Biochemist: The target is a VRR-NUC domain protein: MIKQRNKKGLLEYYLADQPKATSKQKSRLEKYEQKDLNFHCKHQFPEHYDSCFHIVNESGKSGSAQYGAELNARGRKPGVPDWFVMVPIGKYHGLIVELKREYKKDGRPTPAEIIFMQRQESLGYKCIIAYGFRAALIAINDYLTDNID

The starting antibody Fv is: VH: DVQLQESGPSLVKPSQTLSLTCSVTGDPRFILYWSWIRKFPGNRLEYMGYVDIFDDTYYNPSLKSRISITRDTSKNQYYLDLNSVTTEDTATYYCANGIHKYWGQGTLVTVSA VL: DIVLTQSPATLSVTPGNSVSLSCRASQSVENKLHWYQQKSHESPRLLIKFASRLLSGIPSRFSGSGSGTDFTLSINSVETEDFGMYFCQQRYINPVTFGGGTKLEIK

The predicted pose of the binder on its target:
Amino acid sequence: MIKQRNKKGLLEYYLADQPKATSKQKSRLEKYEQKDLNFHCKHQFPEHYDSCFHIVNESGKSGSAQYGAELNARGRKPGVPDWFVMVPIGKYHGLIVELKREYKKDGRPTPAEIIFMQRQESLGYKCIIAYGFRAALIAINDYLTDNID
Amino acid sequence: DVQLQESGPSLVKPSQTLSLTCSVTGDPRFILYWSWIRKFPGNRLEYMGYVDIFDDTYYNPSLKSRISITRDTSKNQYYLDLNSVTTEDTATYYCANGIHKYWGQGTLVTVSA
Amino acid sequence: DIVLTQSPATLSVTPGNSVSLSCRASQSVENKLHWYQQKSHESPRLLIKFASRLLSGIPSRFSGSGSGTDFTLSINSVETEDFGMYFCQQRYINPVTFGGGTKLEIK
Repeated sequence: MIKQRNKKGLLEYYLADQPKATSKQKSRLEKYEQKDLNFHCKHQFPEHYDSCFHIVNESGKSGSAQYGAELNARGRKPGVPDWFVMVPIGKYHGLIVELKREYKKDGRPTPAEIIFMQRQESLGYKCIIAYGFRAALIAINDYLTDNID
Repeated sequence: DVQLQESGPSLVKPSQTLSLTCSVTGDPRFILYWSWIRKFPGNRLEYMGYVDIFDDTYYNPSLKSRISITRDTSKNQYYLDLNSVTTEDTATYYCANGIHKYWGQGTLVTVSA
Repeated sequence: DIVLTQSPATLSVTPGNSVSLSCRASQSVENKLHWYQQKSHESPRLLIKFASRLLSGIPSRFSGSGSGTDFTLSINSVETEDFGMYFCQQRYINPVTFGGGTKLEIK
């Protein structure tokens, strides 16, 4: 597991065996990573599981502009990461995880996601970009055991 | 609270495989991976590698052709296999959790003809 | 591999005096440098994580400082139970590596 700060100052977790940017090998879709992360959080962190949750921020599957406008009217915001751990540890109020596909070449955080995470770190939250559910689970465990720098 | 305990032979002949077991008792929650570390005569510590809950492994390049770390989740046991040992593999062997906070008591393994 | 060089190799001290132990890394490990105590016939005990964070249950006479390549473990007013081996460890880049140790002994 590689744990490094990126050029934007945000901590990233990813598996060491990353394919080259030109590789045609694809990692599985993010929704499968979300399902596996949820399963493992339930089994590894049972006393904290009810404070770990996914935020559904997609509107595109409905396809309706009216439905999208309704979500925005109800407070949906661009760039909100999809996994929250509402457990304060040390100086941090909680952990925010941007879960991506396992291969960094298959998707990076959007500028809106980066801006959101930088803002939350300035407010006392810890933010981590995790490439794949294994990376995310290790990041959550590092956070919950007070092993984040 | 977690307790780790190493078990296995105290004497192994050169060219044989050294096989050790780490047994974990207590509450192993928040332990996602398990490491093996050894201490040579003269107080030199060497990190050997780990296995995690996904059966993913990392091995120290100094050992990667000889080492295998595996687990049995139903028994809460973690295993070290070190092939083709020499007298230079004589050391006290420890199992530890991935952040090296919980350590076993250690087991001395002597490699001698 | 990141080489950690500890100095001195042996440090003789009278109980009540203060000491500092040095660990130098061959390249930056940021703050991912940890300190262990190992007494005779015991397992290593984690004292300090991330250069300066004291673990719960460790006496406040222990403290750590440094970042990058130069790190110090300090023991204010050494007690008789503090004698033993001290190791630094980096967990920044695999493989994890340890320093050669400093033996703290009674003068």

Where do they meet?

Structural biologist: The heavy chain covers helices around Gln44 and Arg134–Asn141, while the light chain meets the tail, Asp146–Asp149. H: and L: mark the antibody chains, each numbered sequentially; unprefixed residues are the target's. All structures and binding effects here come from computation, not experiment.

Biochemist: Do H:Leu32→Val, H:Tyr50→Arg and L:Lys49→Ala make it bind better?

Structural biologist: No, predicted binding is far worse, with no reliable pose. Alanine cannot reproduce L:Lys49's salt bridge to Asp146, though any of the substitutions could be responsible.

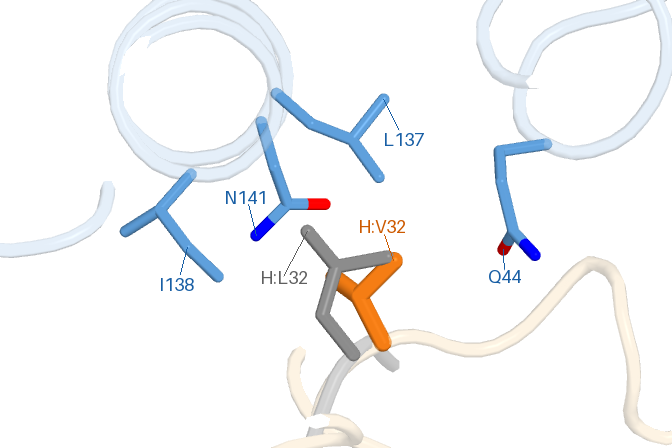
H:Leu32→Val near Gln44, Leu137 and Ile138, with the old side chain gray, the new orange and target residues blue. Only one of the repeated predictions is pictured each time, with dashes for its possible hydrogen bonds; the discussion ignores those that don't recur across predictions.

Biochemist: Briefly, H:Arg29→Ser, H:Phe30→Met and H:Leu32→Gly?

Structural biologist: They severely impair predicted binding, leaving the pose uncertain. Losing the salt bridge to Glu47 and the leucine against Leu137 and Ile138 may strip too much from CDR-H1.

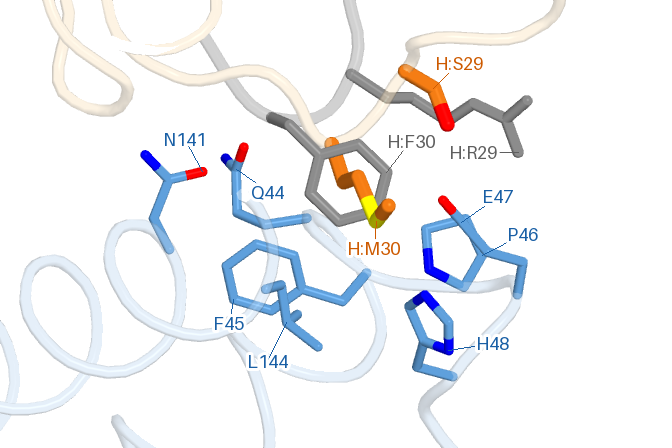
H:Phe30→Met and H:Arg29→Ser near Phe45, Pro46 and Glu47.

Biochemist: Are H:Leu32→Val, H:Tyr33→Trp and H:Ile99→Ser an improvement?

Structural biologist: Yes, a predicted improvement, and this mutant becomes the working design. Valine keeps Gln44, Ile138 and Asn141, while H:Ile53 takes over Leu137. Tryptophan and serine only graze the target, so the contacts hardly explain the gain.

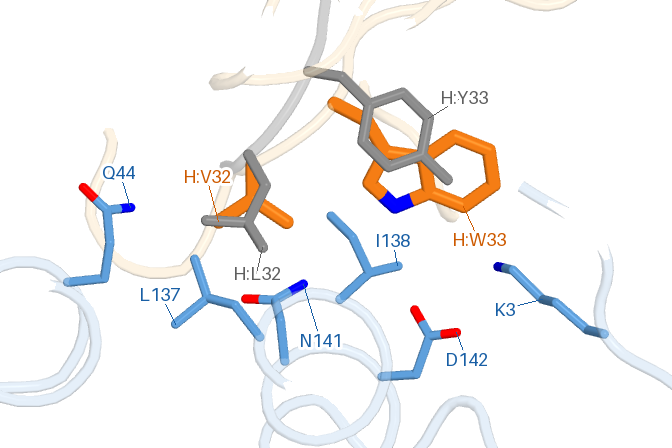
H:Leu32→Val and H:Tyr33→Trp near Ile138, Asn141 and Asp142.

Biochemist: Which way do H:Phe54→Leu, H:Asp56→Phe and H:Ser99→His shift affinity?

Structural biologist: Downward, in the prediction. In CDR-H2, leucine loses the ring's contacts with His40 and Leu137, and the salt bridge to Arg134 goes. Histidine's new hydrogen bonds to Asp142 and Asn147 apparently cannot compensate.

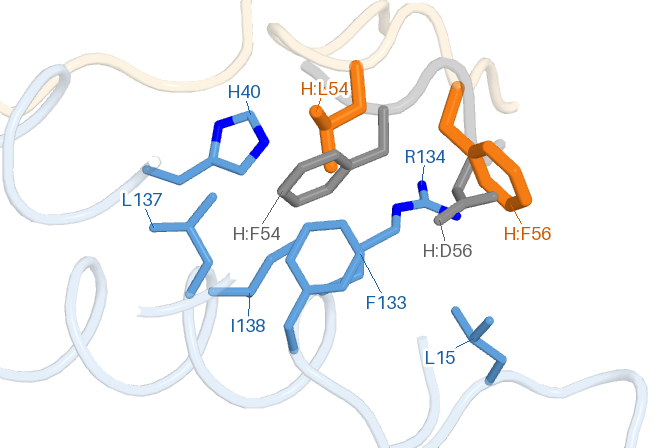
H:Phe54→Leu and H:Asp56→Phe near His40, Phe133 and Arg134.

Biochemist: Do H:Phe30→Ile, H:Ile31→Gln, L:Arg91→Asn and L:Pro95→Asn help?

Structural biologist: Yes, modelled binding goes up, and we carry all four forward. Isoleucine still rests against Phe45, Leu144 and Thr145. Backbone hydrogen bonds join positions H:30 and H:31 to Asn141 and Gln44, and H:Trp33 bonds to Asp142, suggesting a better-seated loop. Neither CDR-L3 position makes lasting contact.

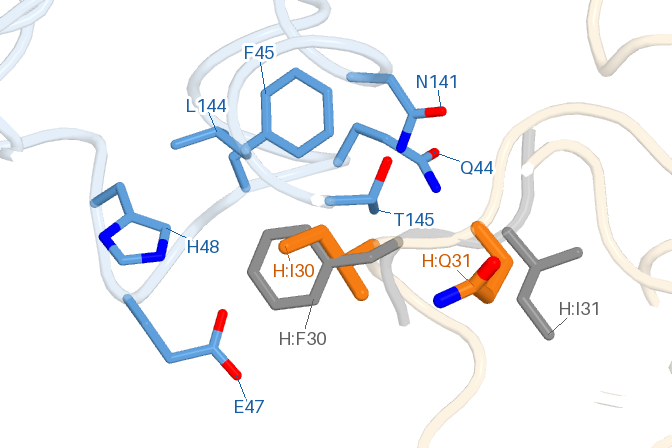
H:Phe30→Ile and H:Ile31→Gln near Gln44, Phe45 and Asn141.

Biochemist: And the effect of H:Ile30→Gly, H:Val32→Leu, H:Trp33→Tyr and L:Lys32→Asp?

Structural biologist: Predicted binding is badly impaired. Leucine and tyrosine add packing, but glycine loses the isoleucine's packing and its bond to Asn141, and CDR-H1's backbone bonds to Gln44 vanish. Aspartate drops the lysine's hydrogen bond to Lys3.

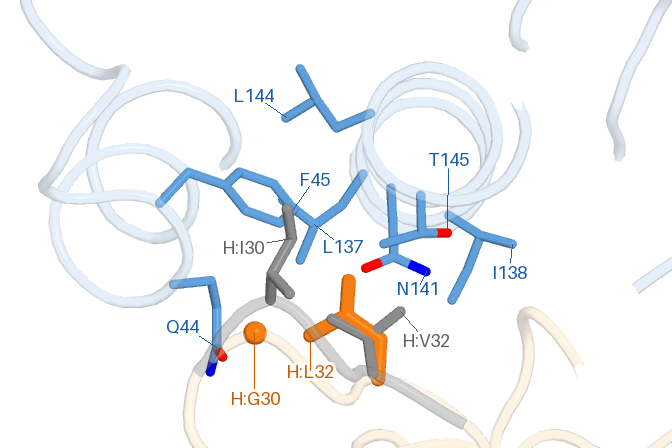
H:Val32→Leu and H:Ile30→Gly near Phe45, Asn141 and Leu144.

Biochemist: Is a mutant with H:Val32→Leu, H:Trp33→Tyr and L:Ile93→Thr an improvement?

Structural biologist: It is predicted to be neither better nor worse, so the working design stays. Leucine adds Leu137 and tyrosine bonds to Lys3, Asp142 and Asn147, but the Gln44 bonds and L:Ile93's contact with Gln4 disappear. This suggests the previous drop owed more to H:Gly30 or L:Asp32.

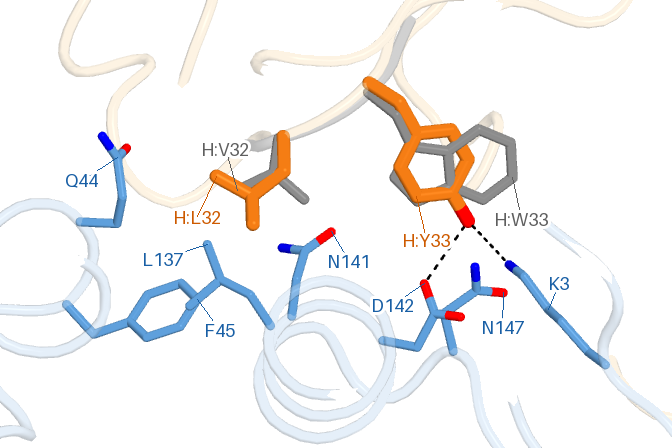
H:Val32→Leu and H:Trp33→Tyr near Lys3, Leu137 and Asp142.

Biochemist: Where does affinity go with H:Gly98→Leu, H:Ser99→Val, L:Lys32→Leu and L:Phe50→Asp?

Structural biologist: Steeply downward, by computation, and no dependable complex emerges. L:Phe50 lay along Asn147, Ile148 and Asp149, an acidic stretch that might repel aspartate. Bulkier CDR-H3 residues could also crowd Asn147.

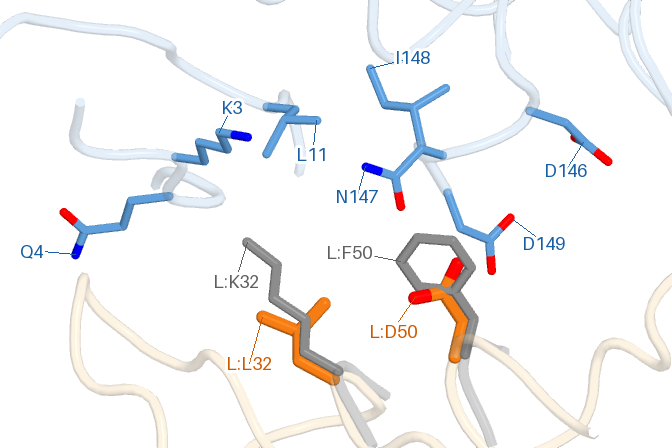
L:Phe50→Asp and L:Lys32→Leu, overlaid on the earlier design's pose, near Lys3, Ile148 and Asp149.

Biochemist: Do H:Val32→Met, H:Asp52→Phe and H:Gly98→Gln strengthen binding?

Structural biologist: No, it is expected to be much weaker, without a trustworthy pose. All three side chains grow, and H:Val32 and H:Asp52 already touched Ile138, so crowding is plausible.

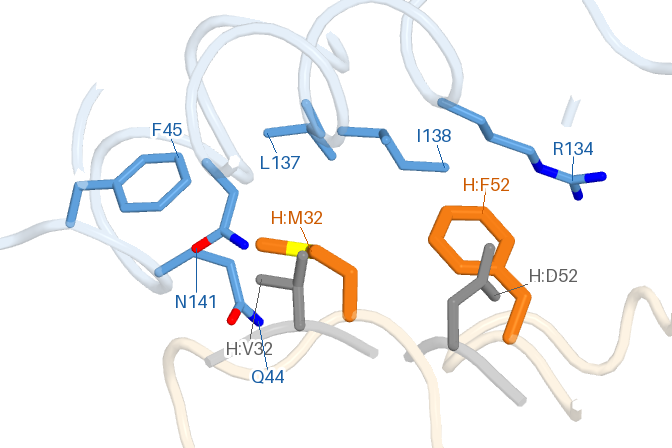
H:Val32→Met and H:Asp52→Phe near Leu137, Ile138 and Asn141.

Biochemist: In short, H:Ile30→Ser, L:Leu55→Glu and L:Ile93→Thr?

Structural biologist: They improve predicted binding, giving a new working design. Serine gives up hydrophobic packing but keeps the backbone bond to Asn141. Neither light-chain substitution makes steady contact, yet L:Lys49 regains its Asp146 salt bridge, and L:Tyr92 and L:Asn94 bond to Gln4 and Met1. The benefit may be indirect.

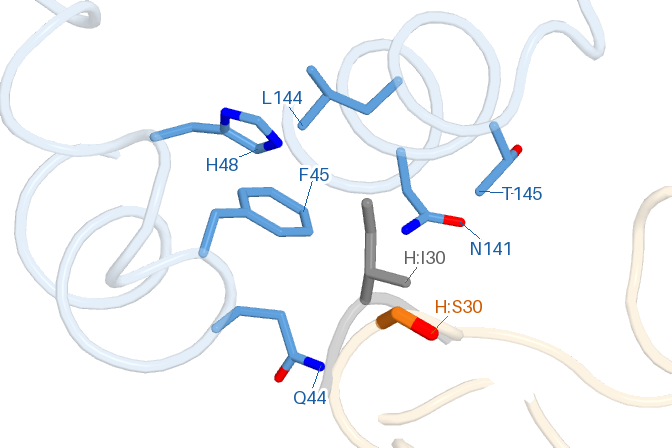
H:Ile30→Ser near Phe45, Asn141 and Leu144.

Biochemist: Do H:Ser30→Gln, H:Trp33→Tyr and H:Asp56→Ile represent an improvement?

Structural biologist: No, a predicted regression, despite new hydrogen bonds from glutamine to Glu47 and tyrosine to Lys3. Isoleucine trades the Arg134 salt bridge for packing on Leu15 and Arg134, and H:Asp52 leaves Ile138. A hydrophobic group may suit that charged neighbour poorly.

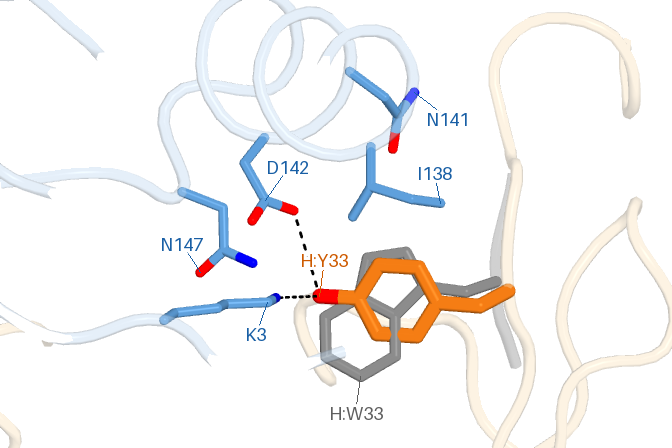
H:Trp33→Tyr near Lys3, Ile138 and Asp142.

Biochemist: In which direction do H:Phe54→Leu, L:Phe50→Trp and L:Tyr92→Arg move affinity?

Structural biologist: Sharply down in the model, which cannot place the antibody with confidence. Both phenylalanines made broad contacts, so their shapes may matter, and arginine could be unwelcome near Lys3 and Arg5.

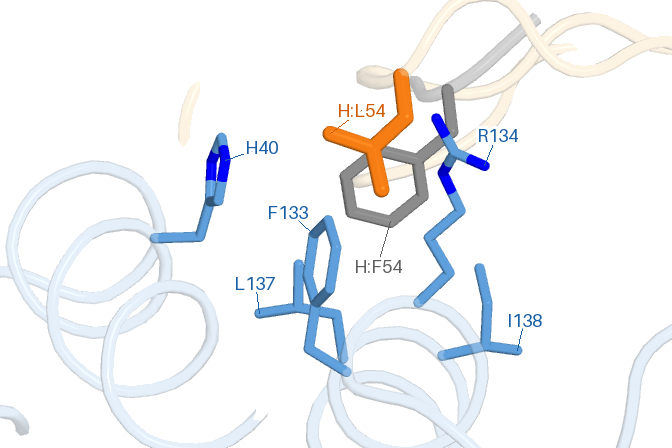
H:Phe54→Leu near His40, Phe133 and Leu137.

Biochemist: Does it bind better with H:Ser30→Met, H:Val32→Ala and H:Asp56→Gly?

Structural biologist: No, predicted binding stays about the same, and they are not kept. Alanine retains only Asn141 and glycine loses Arg134. Methionine keeps the backbone bond and reaches His48 and Leu144, while H:Phe54 picks up Ile138, perhaps offsetting those losses. The Arg134 salt bridge thus seems dispensable here.

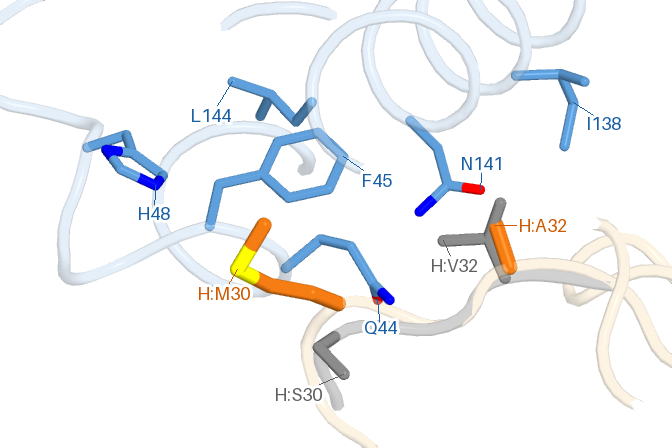
H:Val32→Ala and H:Ser30→Met near His48, Ile138 and Asn141.

Biochemist: What about H:Arg29→Ile, H:Tyr50→Arg, H:Asp56→Arg and L:Asn31→Leu?

Structural biologist: They greatly impair computed binding, and no convincing pose remains. Arginine at H:56 would face Arg134, like charge against like. The side chains that bonded to Met1 and Asp149, H:Tyr50 and L:Asn31, also go.

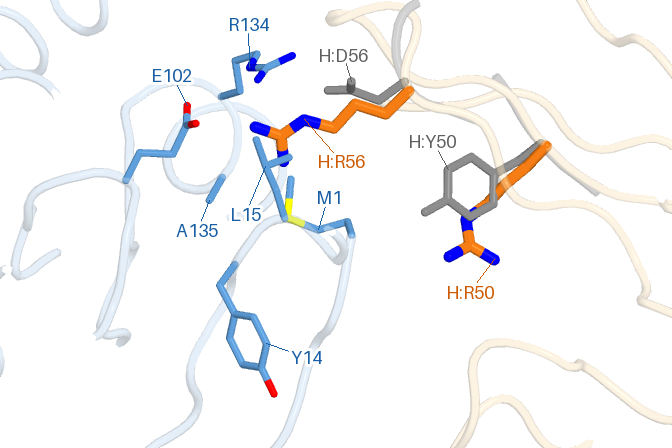
H:Asp56→Arg and H:Tyr50→Arg, overlaid on the earlier design's pose, near Met1 and Arg134.

Biochemist: Which design is best overall?

Structural biologist: The working design, with H:Ser30, H:Gln31, H:Val32, H:Trp33, H:Ser99, L:Glu55, L:Asn91, L:Thr93 and L:Asn95. It is predicted to bind far better than the start, with a confidently modelled interface.

Its sequence is: VH: DVQLQESGPSLVKPSQTLSLTCSVTGDPRSQVWWSWIRKFPGNRLEYMGYVDIFDDTYYNPSLKSRISITRDTSKNQYYLDLNSVTTEDTATYYCANGSHKYWGQGTLVTVSA VL: DIVLTQSPATLSVTPGNSVSLSCRASQSVENKLHWYQQKSHESPRLLIKFASRLESGIPSRFSGSGSGTDFTLSINSVETEDFGMYFCQQNYTNNVTFGGGTKLEIK

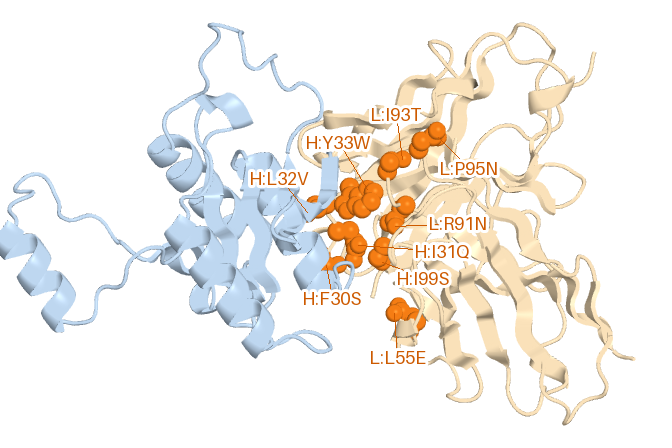
The whole final complex, with the target pale blue, the binder pale orange and side chains that differ from the start as orange spheres.

Biochemist: So what does this target want?

Structural biologist: The predictions favor a CDR-H1 whose backbone bonds to Gln44 and Asn141. Serine suffices at H:30, with valine or leucine at H:32 against Ile138 and an aromatic hydrogen-bond donor at H:33 for Asp142. They favor phenylalanine at H:54, against Phe133 and Leu137, and at L:50, along the tail, whose aspartates pair with L:Lys49 and L:Arg53. Aspartate at H:56 complements Arg134, while H:Tyr50, L:Tyr92 and L:Asn94 hold the N-terminus.

Substitutions always came in groups, so the warnings are tentative: avoid glycine at H:30 or H:32, arginine at H:50, bulky or positive residues at H:56, enlarging H:Gly98, and replacing either key phenylalanine.